# Nanobody mutations against a bacterial CULT domain

Target, a bacterial CULT domain-containing protein: MESDTEVAPDNTVRCAACGHDVTDRRLAIEVSGSHWHRCRNPAGWSFQIGCFSDAPGCSSDGSATDHATWFPGYAWCFAPCGSCGTHLGWWYLGRDTFVGLIVSRIR

Starting binder, a 119-residue nanobody: EVQLVESGGGLVQPGGSLRLSCAASGRISRIDPIGWFRQAPGQEREFVALIKWSDGTADYSDSAKGRFTISRDNAKNTVYLQMNSLKPEDTGVYFCAAVRLSGGARTYWGQGTQVTVSS

Structure prediction before any mutation:
């Protein structure tokens, strides 16, 4: 009988390292036909990322570049946790702005 | 809101130079970074250069590195793109882009300025 006094689902996405509120599952988007992407950087490290239209709990860090971008037409910069600085993903700056968050580093 | 006004485009011969300007106005306190994208006919808009208002850190696409320099004048809320050694491949509409990452992520665009590199 839980639906009559509705408990809002917890849609908050948090930094796995420190618990800081980073984004909301309702801000999930698809890019190039998928929310999820498995990507490999030039050093050979693989990441699974989820795409979001915004991540208010992230800051931005470092230079913006298109080098080795996983999303053609977009420059990227680092998106660390705004509280603890853990590298959570990348901002993508192009026709629109979105963020790719590393699945293993959010909860 | 944020308004962006580009200027400085034109027709230039290969090997020539142009300097683009982008004057930003309105609610620009949360804008960081700001810079330039370009679009050739029939192509997707592509990154050229971005600069951070906060510290002047600049980055460039691979095609722009070594030929283009982005700079800022925070007192005038203006960003410049010095384009040297221009090639026909640089032809396109150059758009100023202002990015807000805090308080709701959003990109603001100017109307664009045409750059044509032709012999």
């Amino acid at each position: 009988m839980e639906s009559d006094t509705e408990v809002a689902p917890d849609n908050t996405v948090r930094c796995a390292a420190c618990g800081h509120d980073v984004t909301d599952r309702r801000l999930a988007i698809e890019v190039s036909g998928s929310h999820w992407h498995r990507c490999r950087n030039p050093a050979g490290w693989s990441f699974q990322i989820g795409c979001f239209s915004d991540a208010p709990g992230c800051s931005s860090d470092g230079s913006a570049t298109d080098h080795a971008t996983w999303f053609p037409g977009y420059a990227w910069c680092f998106a660390p946790c705004g509280s603890c600085g853990t590298h959570l993903g990348w901002w993508y700056l192009g026709r629109d702005t979105f963020v790719g968050l590393i699945v293993s580093r959010i909860r | 809101e944020v308004q962006l006004v580009e200027s400085g485009g034109g027709l230039v011969q290969p090997g020539g130079s142009l300097r683009l300007s982008c004057a930003a106005s309105g609610r620009i306190s949360r804008i960081d970074p700001i810079g330039w994208f370009r679009q050739a006919p029939g192509q997707e808009r592509e990154f050229v250069a971005l600069i951070k208002w906060s510290d002047g850190t600049a980055d460039y696409s691979d095609s722009a590195k070594g030929r283009f320099t982005i700079s800022r004048d925070n007192a005038k809320n203006t960003v410049y793109l010095q384009m040297n050694s221009l090639k026909p491949e640089d032809t396109g509409v150059y758009f100023c882009a202002a990015v807000r990452l805090s308080g709701g992520a959003r990109t603001y665009w100017g109307q664009g300025t045409q750059v044509t590199v032709s012999s």

The site combines target strand residues, including Ala75, Trp91, Leu93 and Thr97, with loops around Asp54, Ser63 and Gly94. The nanobody meets it with all three CDR loops and part of its framework. Numbering is sequential along each chain, with no antibody scheme applied.

All structures and binding effects here are computed, not measured, and may be mistaken. Each step mutates the incumbent, the best binder so far, and is compared with it.

## p.Pro33Leu

Pro33, in CDR1, rests against target Leu93. The predicted entry for p.Pro33Leu against the target reads: an improvement, and the new incumbent.

Leu33 only grazes target Ser63 and Leu93, and binder Asp59 stops packing against Ser63. These contacts do not explain the gain, though removing proline's backbone constraint may help.

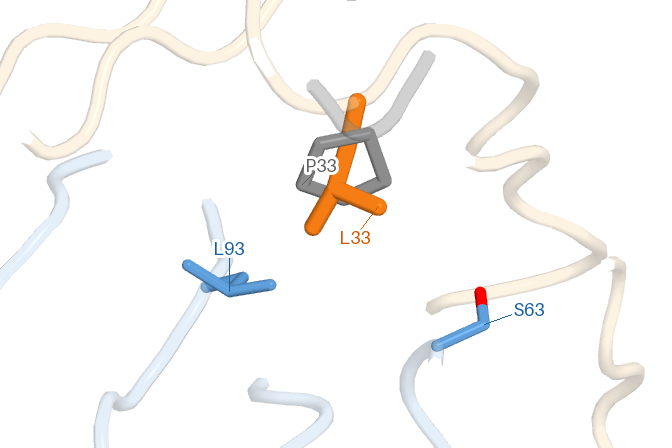
p.Pro33Leu beside target Ser63 and Leu93, with the old side chain gray, the new one orange and target residues blue. Dashes in these pictures mark polar contacts in a single prediction; some don't hold up in repeat predictions, and the text doesn't count them.

## p.Lys52Arg and p.Leu101Asn

Lys52, in CDR2, skims target Ser60, Gly62 and Ser63, while Leu101, in CDR3, leans on target Trp91. If you make both mutations, predicted binding drops sharply. The incumbent stays.

The variant has no reliable modelled placement. A polar amide plausibly suits the tryptophan ring less well than leucine does, but this step cannot separate the two mutations.

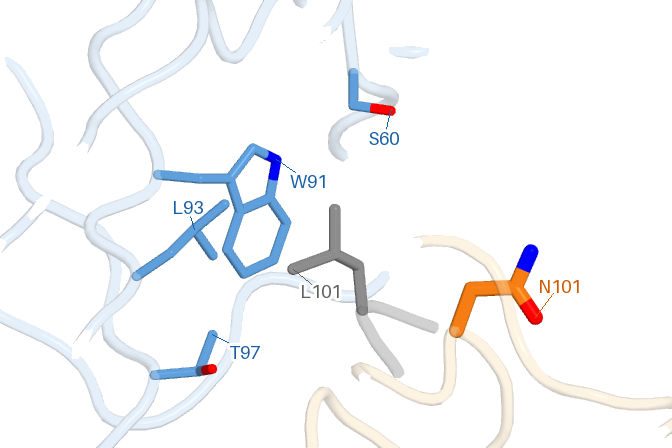
p.Leu101Asn overlaid on the earlier pose, near target Trp91, Leu93 and Thr97.

## p.Leu50Tyr

Leu50, in CDR2, makes a backbone hydrogen bond to target Ser63. If the binder undergoes p.Leu50Tyr, its complex is predicted to form about as readily. Leucine stays.

Tyr50 covers target Ala64, Ala75 and Leu93, but binder Phe37 loses Leu93 and binder Asp62 loses a backbone hydrogen bond to target Asp66. Gains and losses may cancel.

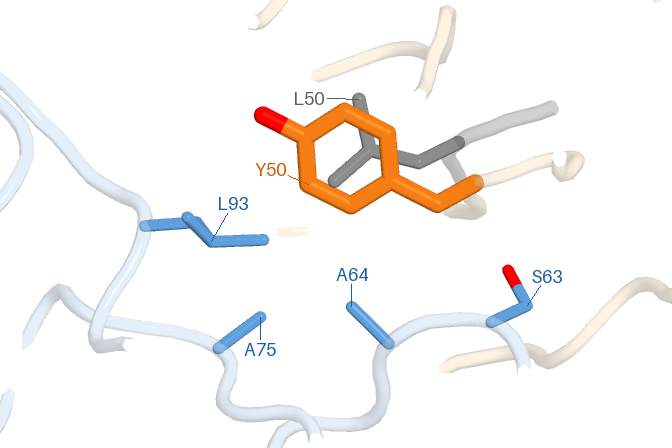
p.Leu50Tyr with target Ser63, Ala64, Ala75 and Leu93.

## p.Leu101Ser

This step changes only Leu101, the CDR3 residue lying against target Trp91. The predicted entry for p.Leu101Ser is a large regression, so the incumbent stands.

No trustworthy pose emerges. Serine is short and polar, and probably leaves the ring uncovered. Losing this leucine could therefore also account for the earlier double mutant's result.

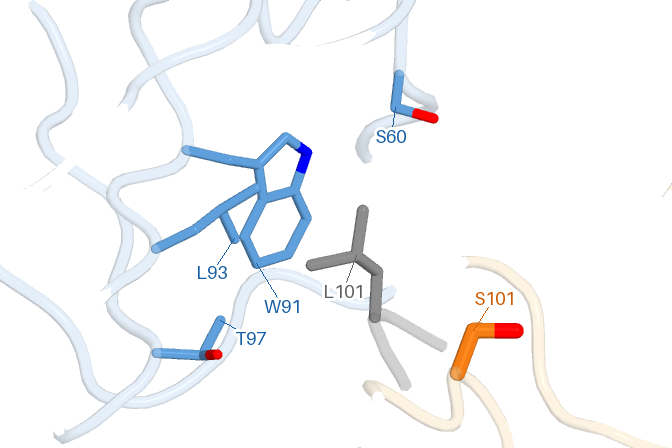
p.Leu101Ser overlaid on the earlier pose, near target Trp91, Leu93 and Thr97.

## p.Thr107Asn

Thr107, in CDR3, hydrogen-bonds to target Thr97. Make p.Thr107Asn and predicted binding stays about level. Threonine is retained.

Asn107 keeps that bond, adds one to the backbone of target Gly94 and touches target Asp96. Extra hydrogen bonds may bring little here because they replace bonds to water.

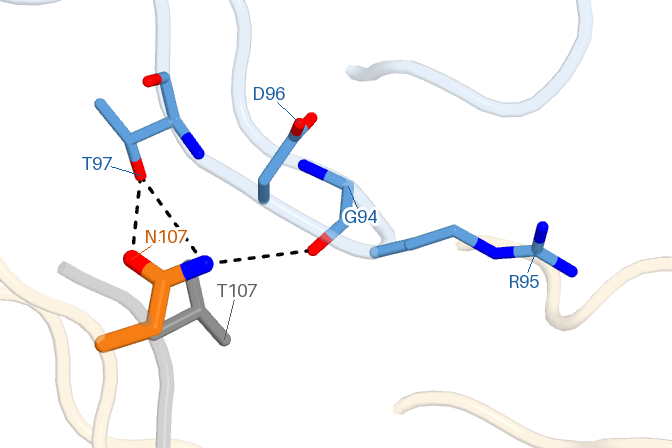
p.Thr107Asn with target Gly94, Arg95, Asp96 and Thr97.

## p.Asp32Asn

Asp32, in CDR1, has no lasting contact with the target. With p.Asp32Asn, the complex is expected to form about as readily, and the incumbent is unchanged.

Asn32 brushes target Ser60, and binder Leu33 settles against target Ser63. The amide preserves aspartate's shape and polarity, so the negative charge seems dispensable.

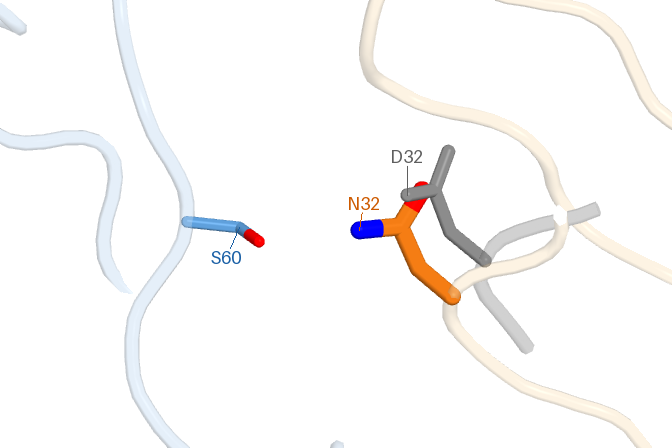
p.Asp32Asn near target Ser60.

## p.Ile51Leu and p.Asp59Asn

In CDR2, Ile51 just reaches target Ser63, and Asp59 lies against target Ala64 and Thr65. The predicted entry for the pair shows essentially no change. Neither is carried forward.

Leu51 makes no consistent target contact. Asn59 stays against Ala64 and hydrogen-bonds to its backbone, but leaves Thr65. Both substitutions are conservative, though opposing effects could be hidden.

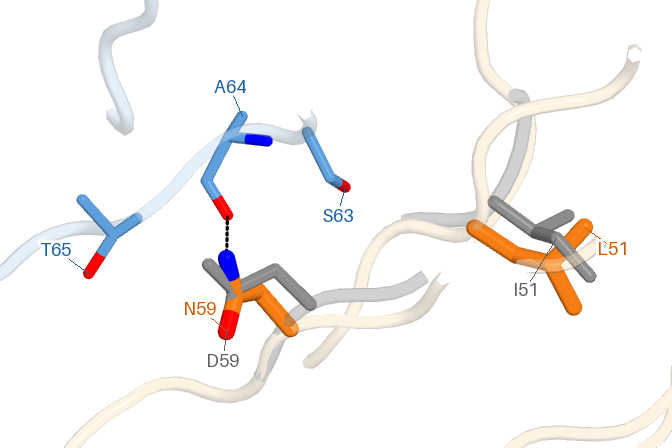
p.Ile51Leu and p.Asp59Asn with target Ser63, Ala64 and Thr65.

## p.Leu33Asn

Leu33 of CDR1 sits in light contact with target Ser63 and Leu93. If you make p.Leu33Asn, predicted binding holds roughly steady. Leu33 remains.

Asn33 rests on target Leu93, as do binder Val99 and Leu101, and Val99 also meets target Thr97. Since a polar residue matches leucine, the first step's gain may owe more to losing proline than to adding hydrophobic surface.

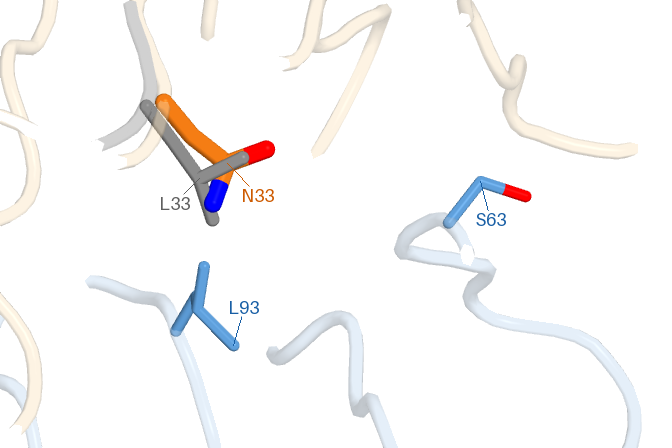
p.Leu33Asn with target Ser63 and Leu93.

## p.Val99Gln

Val99, in CDR3, makes glancing contact with target Leu93 and Thr97. If the binder undergoes p.Val99Gln, its complex is predicted to form far less readily. Valine stays.

The variant cannot be placed with confidence. A likely cost is burying an amide beside target Leu93, whose side chain offers no hydrogen-bond partner.

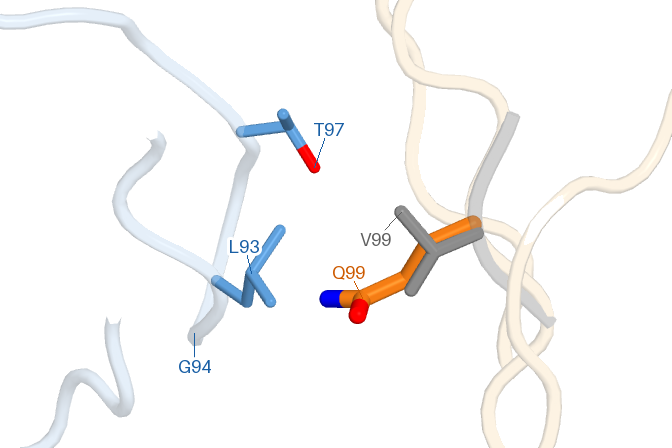
p.Val99Gln with target Leu93, Gly94 and Thr97.

## p.Ser102Pro

Ser102, in CDR3, holds no persistent target contact. The predicted entry for p.Ser102Pro is an improvement, and the mutation joins Leu33 in the incumbent.

Pro102 nestles against target Pro56 and Trp91. Proline's ring pairs well with aromatic surfaces, and it may also hold CDR3 in a shape that fits the site.

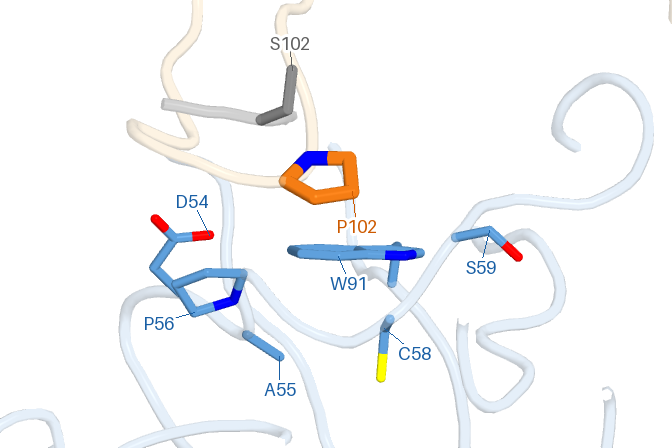
p.Ser102Pro with target Asp54, Pro56, Cys58 and Trp91.

## p.Asp32Val

Asp32 of CDR1 still makes no regular contact with the target. If you make p.Asp32Val, predicted binding falls steeply. The incumbent keeps aspartate.

No dependable pose is found, and no direct contact explains why. Asparagine is tolerated here, so the loop may need a small polar residue, or may accommodate valine's branching poorly.

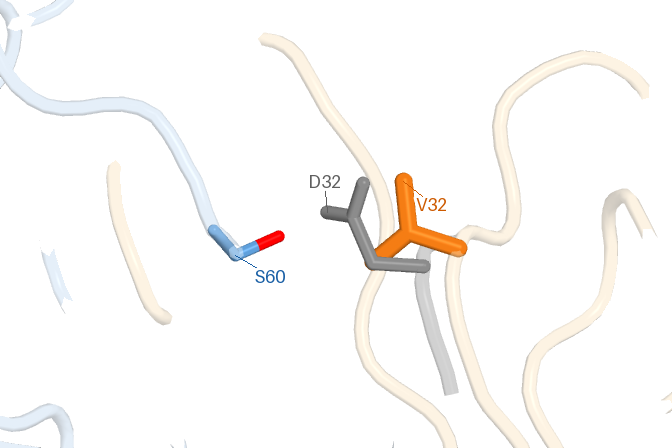
p.Asp32Val overlaid on the earlier pose, near target Ser60.

## p.Val99Phe

Val99 of CDR3 lies at the edge of contact with target Leu93 and Thr97. With p.Val99Phe, the complex is predicted to form much more readily. This variant becomes the incumbent.

Phe99 lies across target Leu93 and Gly94. Binder Thr107 gains contact with target Asp96 and a hydrogen bond to the Thr97 backbone, while binder Phe37 leaves Leu93. Binder Asp62 loses both its backbone bond to target Asp66 and the close approach of their like charges. Set beside glutamine, the result suggests that this space rewards bulk that is nonpolar.

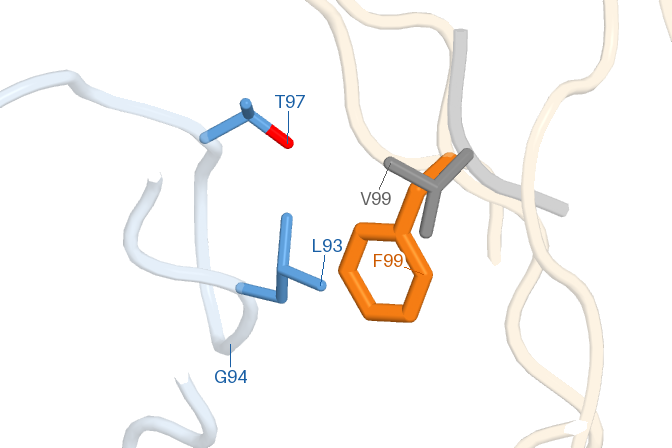
p.Val99Phe with target Leu93, Gly94 and Thr97.

## p.Leu33Phe and p.Leu101Met

Leu33, in CDR1, now rests on target Ser63, and Leu101, in CDR3, on target Trp91. The predicted entry for the pair is an improvement. Both enter the incumbent.

Phe33 spans target Ser63, Ala64, Cys77 and Leu93, while Met101 reaches target Cys77, Trp91 and Leu93. Binder Lys52 gains a hydrogen bond to the backbone of target Gly62, and binder Asp59 gains one to Ser63 while leaving Ala64. The new side chains appear to fill one hydrophobic patch together, and neither can be credited alone.

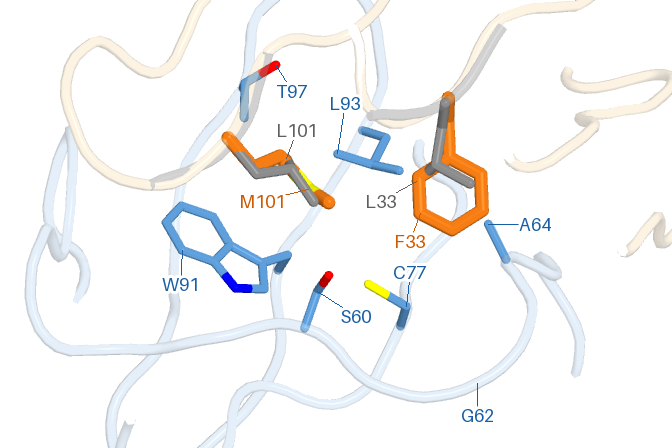
p.Leu33Phe and p.Leu101Met with target Ala64, Cys77, Trp91 and Leu93.

## p.Arg100Val

Arg100, in CDR3, scarcely reaches target Thr97. Make p.Arg100Val and predicted binding stays about where it is. Arginine is kept.

Val100 is equally peripheral, and binder Pro102 loses a contact with target Cys58. Such different side chains performing alike suggests that this one contributes little to the interface.

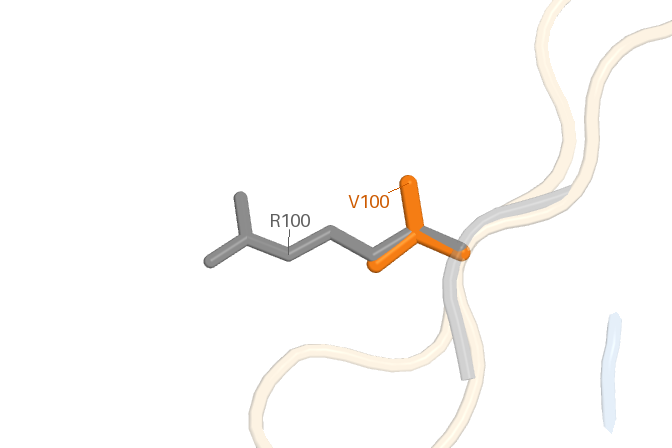
p.Arg100Val, with no target residue close enough to draw.

## p.Ala105Asp

Ala105, in CDR3, fits against target Asp54 and Thr97 and makes a backbone hydrogen bond to Asp54. If the binder undergoes p.Ala105Asp, its complex is predicted to form less readily. Alanine stays.

Asp105 has no stable target contact. Binder Gly104 loses its backbone bond to Asp54, and binder Met101 and Pro102 lose target Cys77 and Cys58, respectively. Binder Arg106 picks up target Ser53 and Asp54, and Met101 gains Thr97. Added size and repulsion from Asp54 probably displace the loop.

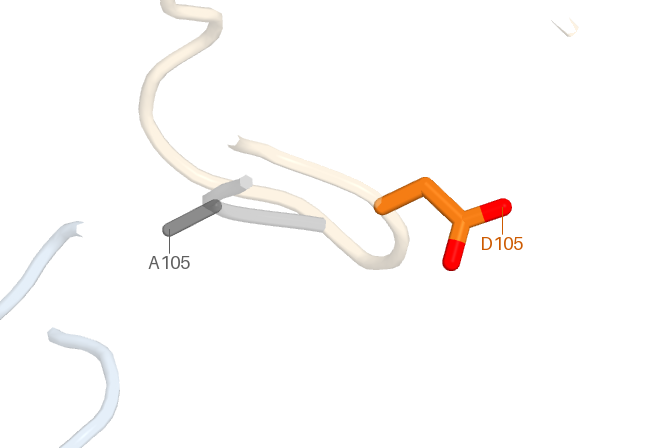
p.Ala105Asp, with the old binder overlaid on the new pose and no target residue close enough to draw.

## p.Ala105Phe

Here phenylalanine replaces Ala105, the CDR3 residue next to target Asp54 and Thr97. The predicted entry for p.Ala105Phe is a large regression, leaving the incumbent in place.

Phe105 keeps alanine's contacts and adds target Trp91, Leu93 and Phe98, and the framework gains contacts too. However, binder Lys52 loses its bond to target Gly62, binder Asp59 no longer packs against Ser63, and binder Phe99 leaves Gly94. Binder Asp62 again nears the like-charged target Asp66. The ring may win local contact by shifting the whole binder.

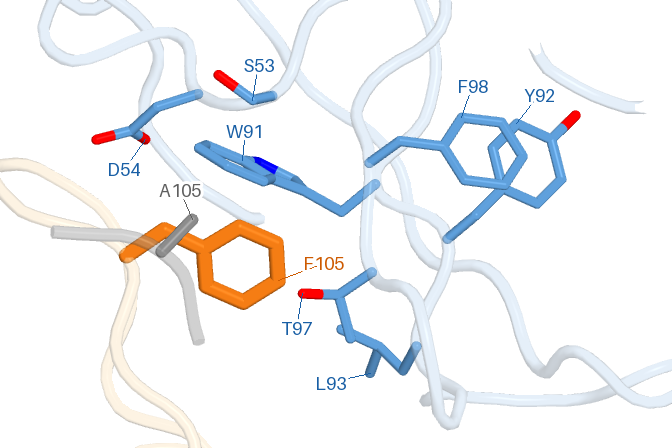
p.Ala105Phe with target Asp54, Trp91, Leu93, Thr97 and Phe98.

## p.Ala105Met

Methionine now replaces Ala105 in CDR3, beside target Asp54 and Thr97. If you make p.Ala105Met, predicted binding goes down. The incumbent again keeps alanine.

Met105 touches target Asp54, Trp91, Thr97 and Phe98, but the backbone bond to Asp54 is gone, as is binder Arg106's to Thr97. Binder Met101 and Pro102 also lose their target cysteine contacts. Charged, aromatic and flexible replacements all fare worse, pointing to size as the shared problem.

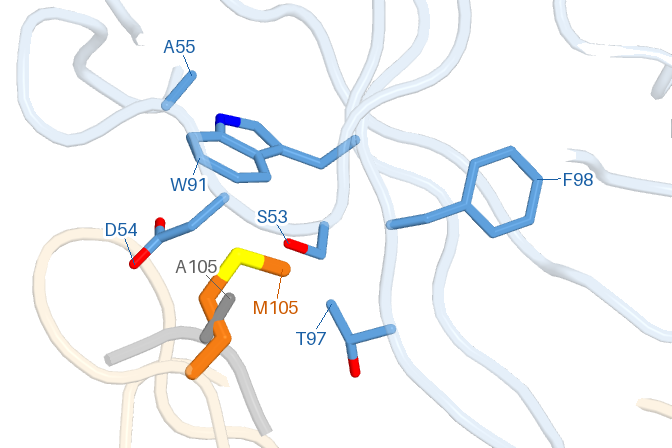
p.Ala105Met with target Asp54, Trp91, Thr97 and Phe98.

## The design with p.Pro33Phe, p.Val99Phe, p.Leu101Met and p.Ser102Pro

The best design overall: EVQLVESGGGLVQPGGSLRLSCAASGRISRIDFIGWFRQAPGQEREFVALIKWSDGTADYSDSAKGRFTISRDNAKNTVYLQMNSLKPEDTGVYFCAAFRMPGGARTYWGQGTQVTVSS

It is predicted to bind far better than the starting nanobody, and its interface is modelled with confidence.

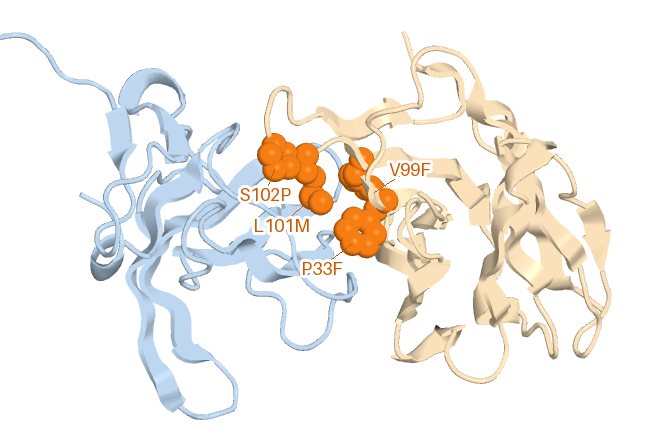
The whole final complex, with the target pale blue, the binder pale orange and side chains that differ from the start as orange spheres.

## What this target wants from a binder

The predictions favor hydrophobic coverage of target Cys77, Trp91 and Leu93. Binder position 99 does best with an aromatic ring over Leu93 and Gly94. Position 101 needs a sizeable nonpolar side chain against Trp91, with Met101 and Phe33 favored as a pair. Proline at 102 extends the coverage to target Pro56 and Cys58.

Hydrogen bonds surround this core in the model. The binder backbone at 103 to 105 engages target Asp54, while binder Arg106, Thr107 and Trp109 hold the target's Gly94 to Thr97 stretch. Binder Lys52 and Asp59 bond to target Gly62 and Ser63, and framework Phe37 and Phe47 add packing. The substitutions tried at binder positions 50, 51, 59, 100 and 107 bring no predicted gain.

The predictions argue against polar residues at binder positions 99 and 101, proline at 33, valine in place of the small polar residue at 32, and enlarging Ala105. They favor added bulk where it fills space while preserving the surrounding CDR3 contacts.